The starting design is a 118-residue nanobody, modelled with all three of its complementarity-determining regions (CDRs) against a largely helical face of the anti-sigma F factor antagonist from Bacillota. Nothing here is measured in a laboratory: every structure and every outcome is a computed prediction.

Target sequence: MDIATQIVGDILIVKLIGELDMHSVPGFRDKIIKVMDNNLLKHLVLNLKEVRFIDSSGLGAILGRYRYLNKKGGRVLLVGLKPQVAKIFKMAGILKIMKVYDSEKLAVQELDEGGLKNA

Starting binder sequence: QVQLVESGGGLVQAGGSLRLSCAASRSVPVIFLMGWYRQAPGKQRELVADIEIDGYAIYADSVKGRFTIARDNAKNTAYLQMNSLKPEDTAVYYCNALVWLGGLRELWGQGTQVTVSS

Modelled complex:
Amino acid sequence: MDIATQIVGDILIVKLIGELDMHSVPGFRDKIIKVMDNNLLKHLVLNLKEVRFIDSSGLGAILGRYRYLNKKGGRVLLVGLKPQVAKIFKMAGILKIMKVYDSEKLAVQELDEGGLKNA
Amino acid sequence: QVQLVESGGGLVQAGGSLRLSCAASRSVPVIFLMGWYRQAPGKQRELVADIEIDGYAIYADSVKGRFTIARDNAKNTAYLQMNSLKPEDTAVYYCNALVWLGGLRELWGQGTQVTVSS
């Protein structure tokens, strides 16, 4: 699994390529924690367009980031889902609590506009 | 119907130790997260410790170094080892789990009292 990160304001954008499973979860989690803590970031955008597979460990890692950030007033937004991953997320009920956007720019706009409108 | 069954609370002198346990009442397909929250009288419920499927744990700053959370996925059980207890740790401790049960569900235990006397 390959991980690319980008910072926009107080947002961490994470692009994942490959599989998010028991083998790749530690690297995924450690990267997010390190970058967010070192830069005092508030929000997370997960670009999953190139993710082919997610198992229960992968779902748990995403849910762990969601729970942690929400307690601090931060949000987790999703970008793109392949059909097989979308089926898993819908069955797990994740789409009820995390919105999916068509692009990273749309997700970032949601976070900027939400913050600017209601401070 | 799945319930979280808690045990291990009680009265202990400051500096003492307790071990809390929390188990699902029946097998569940996946427990994504398990952990403990606590609530002292007049206070908001706060996270104590939380643990992911692979054993990655987080702790409240107030308990780091004194408390250790672990889980046994085969038994659907989590354990909270509480060492060097202080009167400030006195609270009702609630087990929490985020599970798959035909969809995502959050389960809470009924709570167990932990009382630390000075």
């Amino acid at each position: 699994m390959d991980i690319a990160t980008q910072i926009v304001g107080d947002i961490l954008i994470v692009k994942l390529i490959g599989e998010l499973d028991m083998h790749s979860v530690p690297g995924f989690r450690d990267k997010i924690i390190k970058v967010m803590d070192n830069n005092l970031l508030k929000h997370l955008v997960l670009n999953l367009k190139e993710v082919r597979f997610i198992d229960s460990s992968g779902l748990g890692a995403i849910l762990g980031r969601y729970r942690y950030l929400n307690k601090k007033g931060g949000r987790v937004l999703l970008v793109g889902l392949k059909p097989q991953v979308a089926k898993i997320f819908k069955m797990a009920g994740i789409l009820k609590i995390m919105k999916v956007y068509d692009s990273e720019k749309l997700a970032v706009q949601e976070l900027d506009e939400g913050g600017l409108k209601n401070a | 119907q799945v319930q979280l069954v808690e045990s291990g609370g009680g009265l202990v002198q400051a500096g003492g130790s307790l071990r809390l346990s929390c188990a699902a009442s029946r097998s569940v397909p996946v427990i994504f997260l398990m952990g403990w929250y606590r609530q002292a009288p007049g206070k908001q419920r706060e996270l104590v410790a939380d643990i992911e499927i692979d054993g990655y744990a987080i702790y409240a700053d107030s308990v780091k170094g004194r408390f250790t959370i672990a889980r046994d996925n085969a038994k659907n059980t989590a354990y909270l080892q509480m060492n060097s207890l202080k009167p400030e740790d006195t609270a009702v401790y609630y087990c929490n789990a985020l599970v798959w049960l035909g969809g995502l569900r959050e389960l809470w235990g009924q709570g167990t009292q932990v009382t630390v006397s000075s």

Numbering is sequential along each chain and follows no antibody scheme. In CDR1, Phe32 lies across target Ser56, Leu59, Gly60 and Leu63, with Leu33 beside it. In CDR2, Glu52 forms salt bridges with target Arg29 and Arg65, and Asp54 with Arg29. CDR3 covers target Leu63, Met91 and Ala92, while binder Asp50, Asn96 and Glu106 make polar contacts with target Arg67. Each variant is built on, and compared with, the best design so far, called the incumbent.

Once Phe32Leu, Tyr56Trp and Leu98Met are introduced, the predicted interaction weakens. The smaller Leu32 keeps target Ser56 and Leu63 but loses Leu59 and Gly60. In CDR3, Met98 keeps target Arg67 but loses Leu63, while Trp56 in CDR2 meets the same partners as the tyrosine. Thinner cover of the nonpolar surface is a plausible cause, although no single mutation can be blamed.

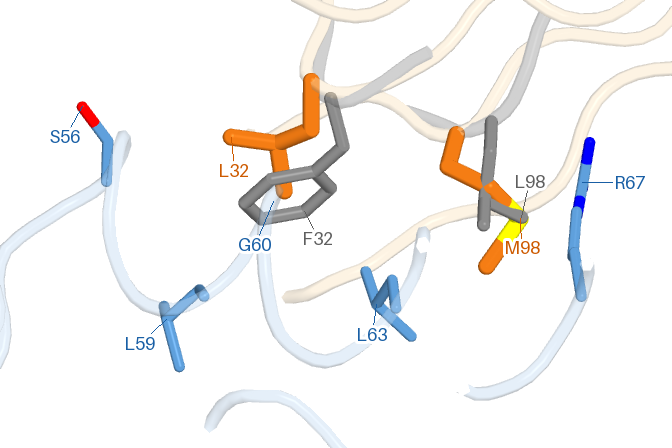
Phe32Leu and Leu98Met beside target Ser56, Leu59, Gly60, Leu63 and Arg67, with old side chains gray, new ones orange and target residues blue. The close-ups each come from a single predicted structure, whose polar contacts are dashed; the text counts only contacts that most of the models share.

Consider Tyr56Val, Leu98Phe and Gly102Ala, which together worsen predicted binding greatly. Val56 still meets target Arg29 but no longer reaches target Ile33, and Phe98 loses target Leu63. Position 102 in CDR3, which only grazed target Met91, now makes no lasting contact. Lost hydrophobic contact may again contribute, but the three effects cannot be separated.

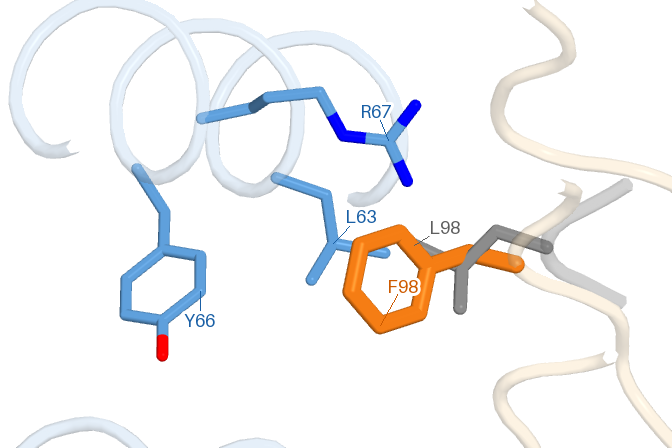
Leu98Phe near target Leu63, Tyr66 and Arg67.

Following Leu33Ile, predicted binding is enhanced. The leucine rested against target Leu63, Gly64 and Arg67, whereas the isoleucine only brushes these and Gly60. Binder Asp50 and Leu98 lose their contacts with target Arg67, and binder Trp100 gains a hydrogen bond to the backbone of target Met91. The contacts do not readily explain the gain, though branching nearer the backbone may let neighbouring residues settle better. This variant becomes the incumbent.

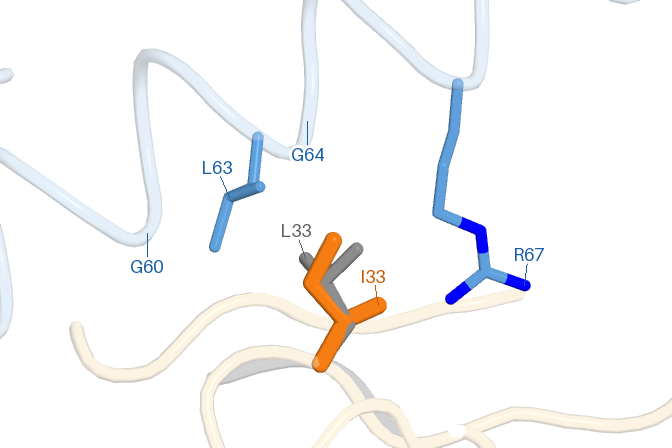
Leu33Ile with target Gly60, Leu63, Gly64 and Arg67.

With Ile58Lys, Arg105His and Glu106Asp, the binder is predicted to outperform the incumbent. In CDR2, Ile58 had only slight contact with target Arg65 and Tyr68, and the longer lysine lies against Tyr68. Binder Ile53 also picks up target Ser57. In CDR3, position 105 has no stable contact before or after, and shortening residue 106 removes a faint one with target Arg67. None of the mutations can be credited alone, and all three are carried forward.

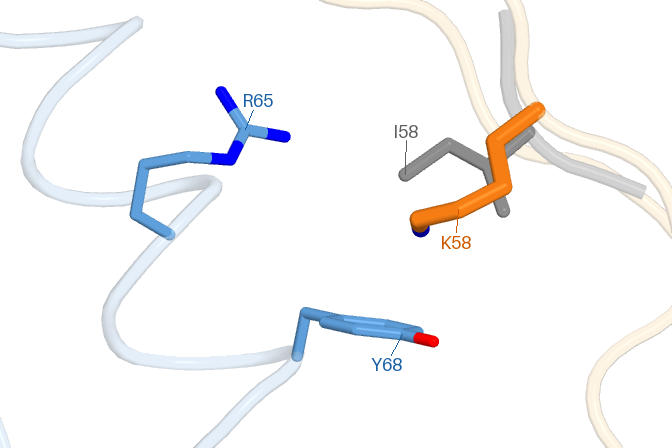
Ile58Lys beside target Arg65 and Tyr68.

In the model, binding after Trp100Gln moves upward. The tryptophan in CDR3 touched target Ala92 and hydrogen-bonded to the backbone of Met91, and glutamine keeps only the Ala92 contact. Elsewhere, binder Leu104 recovers a backbone-to-backbone hydrogen bond with target Ala92 and binder Val30 returns to target Ser56, both seen in the starting design, while binder Lys58 leaves target Tyr68. A slimmer side chain may allow the loop to seat more closely. Gln100 joins the incumbent.

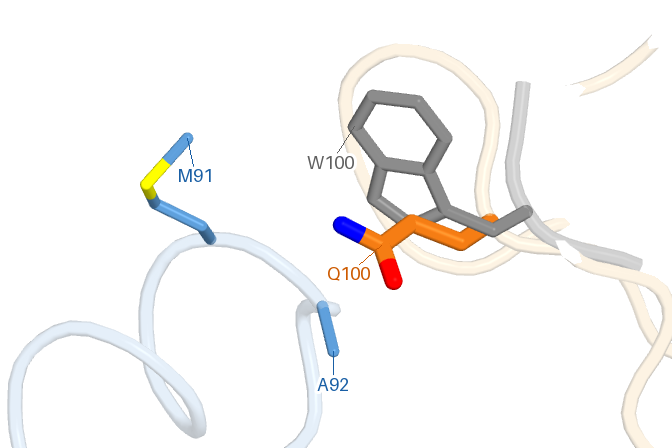
Trp100Gln next to target Met91 and Ala92.

Once Ile33Val is introduced, the modelled interaction weakens. In the incumbent, binder Ile33 now sits against target Leu63. Valine, one carbon shorter, loses that contact and merely skims target Gly60 and Arg67. Branching alone therefore appears insufficient, and the side chain probably needs the reach of isoleucine as well.

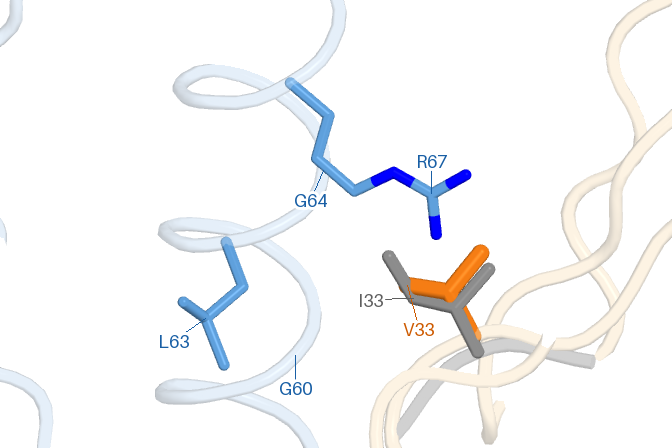
Ile33Val with target Gly60, Leu63, Gly64 and Arg67.

The combination of Ile53Asp, Gln100His and Leu104Ile is expected to worsen binding markedly. Asp53 in CDR2 trades nonpolar contact with target Ser56 and Ser57 for a hydrogen bond to Ser57. His100 keeps target Ala92 and bonds to the backbone of Met91. Ile104 touches target Leu63, Ala92 and Ile94, but lacks the leucine's contact with Gly93 and its backbone hydrogen bond to Ala92. Losing that bond, or partly burying a charge at position 53, could be costly, but neither change is isolated.

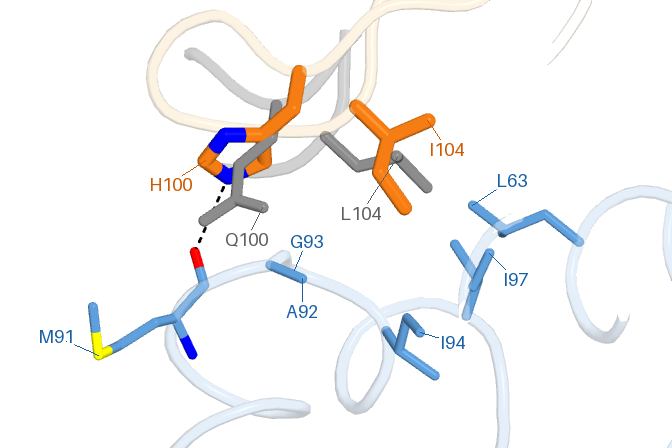
Leu104Ile and Gln100His near target Leu63, Met91, Ala92, Gly93, Ile94 and Ile97.

Following Ile33Thr, computed binding is reduced. Threonine resembles valine in shape but carries a hydroxyl group. It too loses target Leu63, leaving only a glancing contact with Arg67. Of the four residues seen at binder position 33, isoleucine fares best, which suggests a need for both hydrophobic length and a particular shape.

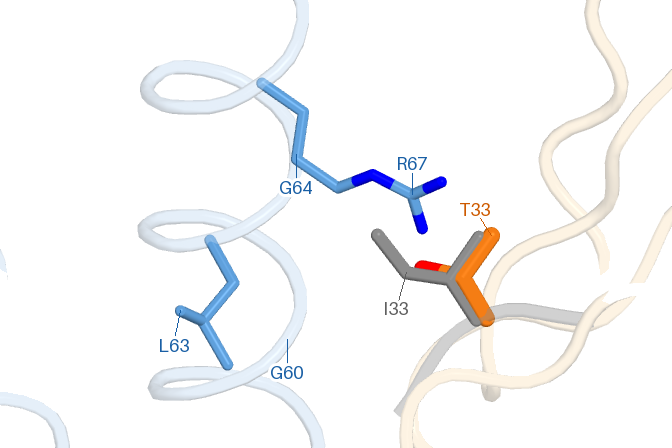
Ile33Thr with target Gly60, Leu63, Gly64 and Arg67.

Carrying Asp106Gln, the binder is predicted to perform much like the incumbent. Both side chains make only marginal contact with target Arg67, so the negative charge at this CDR3 position seems to contribute little. A new contact between binder Leu104 and target Ile97 brings no evident benefit, and Asp106 stays.

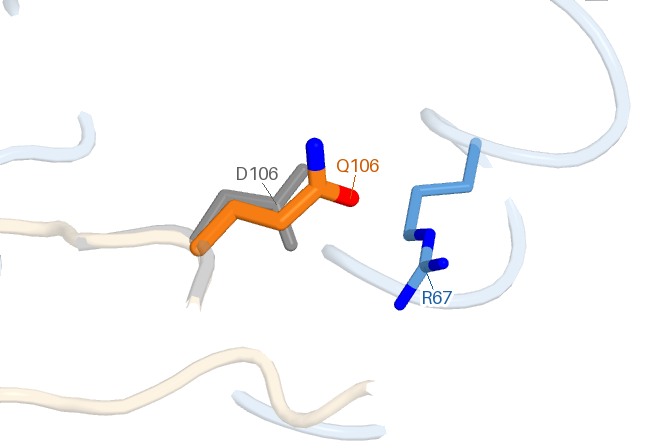
Asp106Gln and target Arg67.

Modelled binding after Leu104Asp moves sharply downward. The leucine lay against target Leu63 and Gly93, with its backbone bonded to Ala92, whereas the aspartate holds no lasting contact with the target. A carboxylate is costly to strip of water against a nonpolar surface, which probably displaces this part of CDR3, backbone included. At target Arg67, a salt bridge from binder Asp106 appears and a hydrogen bond from the binder's framework residue Tyr37 disappears.

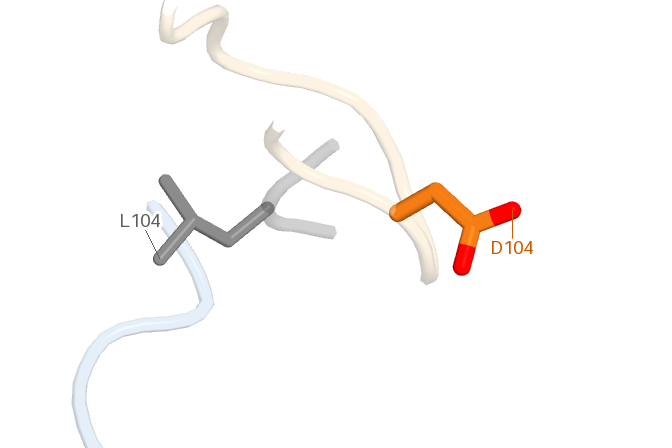
Leu104Asp, with the old binder laid onto the new pose and no target residue close enough to be drawn.

Once Asp54Tyr is introduced, the predicted interaction weakens greatly. The salt bridge from this CDR2 position to target Arg29 is gone, and the ring lies against target Met22 and Ser57 instead. Binder Glu52 also loses its salt bridge with target Arg65. The new surface contact apparently cannot replace charge pairing on this basic part of the target.

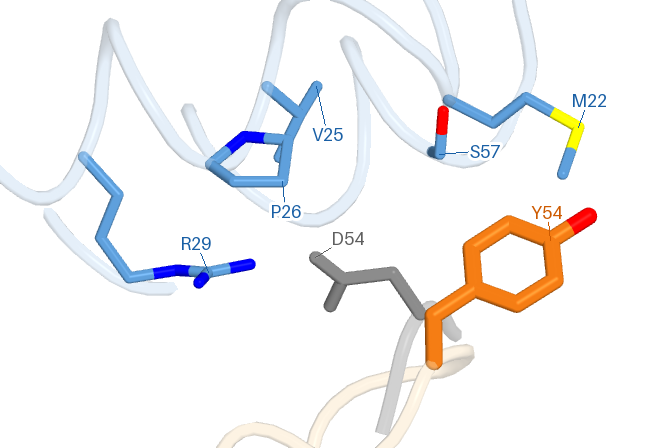
Asp54Tyr among target Met22, Val25, Pro26, Arg29 and Ser57.

Consider Ile53Tyr, Asp54Val and Gln100Val, which leave predicted binding far poorer. The original residues contacted target Ser56 and Ser57, Arg29, and Ala92, respectively. The variant cannot be placed reliably on the target, so its contacts are unknown. Removing the acid at binder position 54 is consistent with the preceding result, but the other two mutations may also contribute.

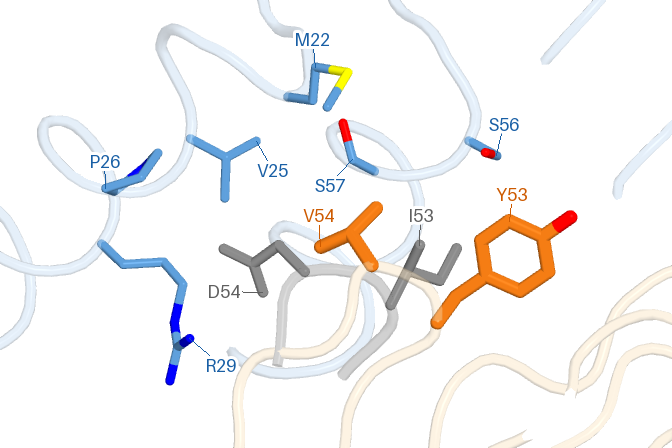
Asp54Val and Ile53Tyr with target Met22, Val25, Pro26, Arg29, Ser56 and Ser57.

Following Asp54Glu, predicted binding is essentially unaltered. Glutamate preserves the salt bridge with target Arg29, and its longer chain also touches target Val25, although binder Glu52 gives up its own pairing with Arg29. Set against the tyrosine and valine variants, this suggests that negative charge matters more here than exact length. The incumbent keeps Asp54.

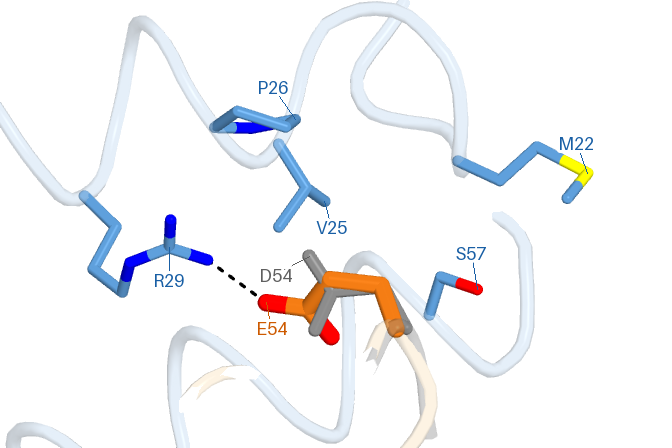
Asp54Glu among target Met22, Val25, Pro26, Arg29 and Ser57.

With Phe32Asn, the binder is expected to fall far short of the incumbent. The ring spanned target Ser56, Leu59, Gly60 and Leu63, whereas asparagine offers only a hydrogen bond to the backbone of Ser56. Binder Gln100 and Leu104 also lose their interactions with target Ala92. Having no side chain, target Gly60 leaves a flat stretch of helix that a ring can cover well, and Phe32 may also help support CDR3. The loss of reach with Leu32 in the first variant fits this reading.

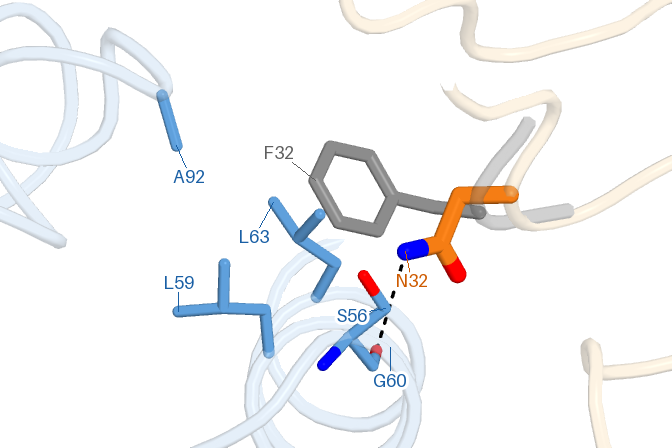
Phe32Asn with target Ser56, Leu59, Gly60, Leu63 and Ala92.

In the model, binding after Tyr56Phe moves neither up nor down appreciably. Phenylalanine lies against target Arg29 and Ile33 just as tyrosine does, so the hydroxyl appears dispensable. Tryptophan also kept both contacts and valine did not, but each came with other mutations. Tyr56 is retained.

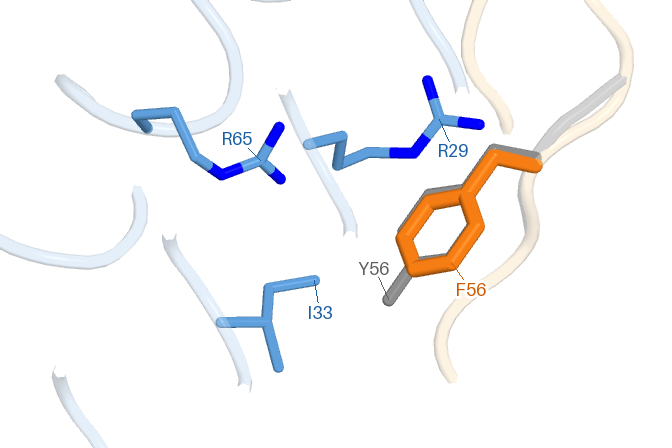
Tyr56Phe near target Arg29, Ile33 and Arg65.

Once Ile53Leu is introduced, the predicted interaction persists much as before. Both isomers rest against target Ser56 and Ser57, so this CDR2 position, unlike position 33 in CDR1, seems indifferent to where the side chain branches. The incumbent is unchanged.

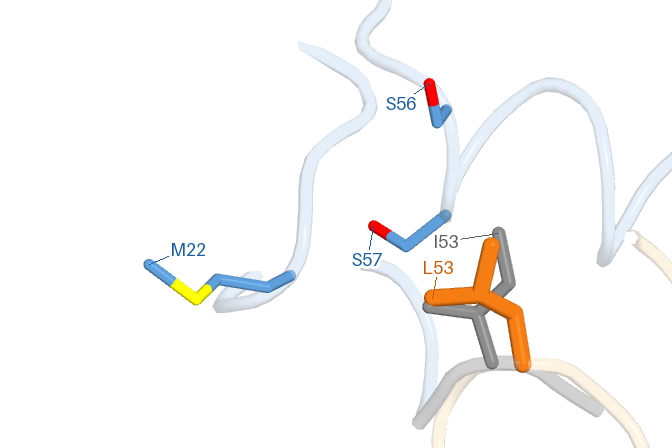
Ile53Leu beside target Met22, Ser56 and Ser57.

The best design overall carries Leu33Ile, Ile58Lys, Trp100Gln, Arg105His and Glu106Asp. It is predicted to bind far better than the starting design, and its interface is modelled with confidence.

Final binder sequence: QVQLVESGGGLVQAGGSLRLSCAASRSVPVIFIMGWYRQAPGKQRELVADIEIDGYAKYADSVKGRFTIARDNAKNTAYLQMNSLKPEDTAVYYCNALVQLGGLHDLWGQGTQVTVSS

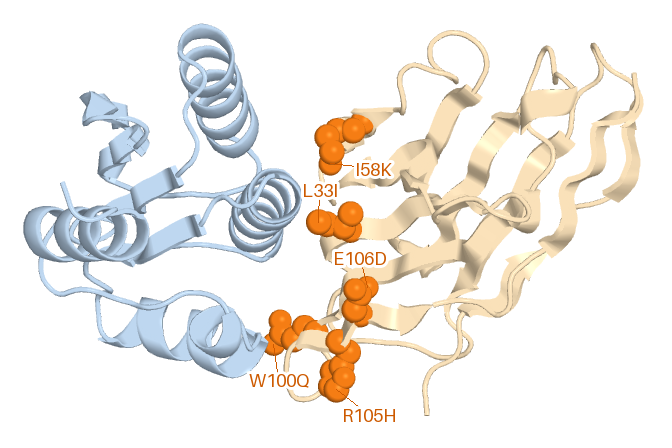
The final complex, with the target pale blue, the binder pale orange and the side chains that differ from the start as orange spheres.

Against this target, the predictions favor hydrophobic cover of the helix around its Gly60 and Leu63. The binder supplies this with an aromatic ring at position 32, isoleucine at 33 and leucine at 104, whose backbone also bonds to target Ala92. Binder Leu98 adds to the cover, though it is never varied alone. Beside this patch, the predictions favor aspartate or glutamate at binder position 54 to pair with target Arg29, with binder Glu52 bridging target Arg29 and Arg65. Tyrosine and phenylalanine serve equally at binder position 56, as do isoleucine and leucine at 53. Glutamine is preferred to tryptophan at 100, and 106 need not be charged.

The changes to avoid, on these predictions, are a small polar residue at binder position 32, a shorter side chain at 33, an acid at 104 and loss of the acid at 54. Extra contacts are not enough in themselves: a salt bridge from binder Asp106 to target Arg67 appears in variants with both unchanged and much weaker predicted binding, while two favorable single mutations reduce the direct contact made by the mutated residue.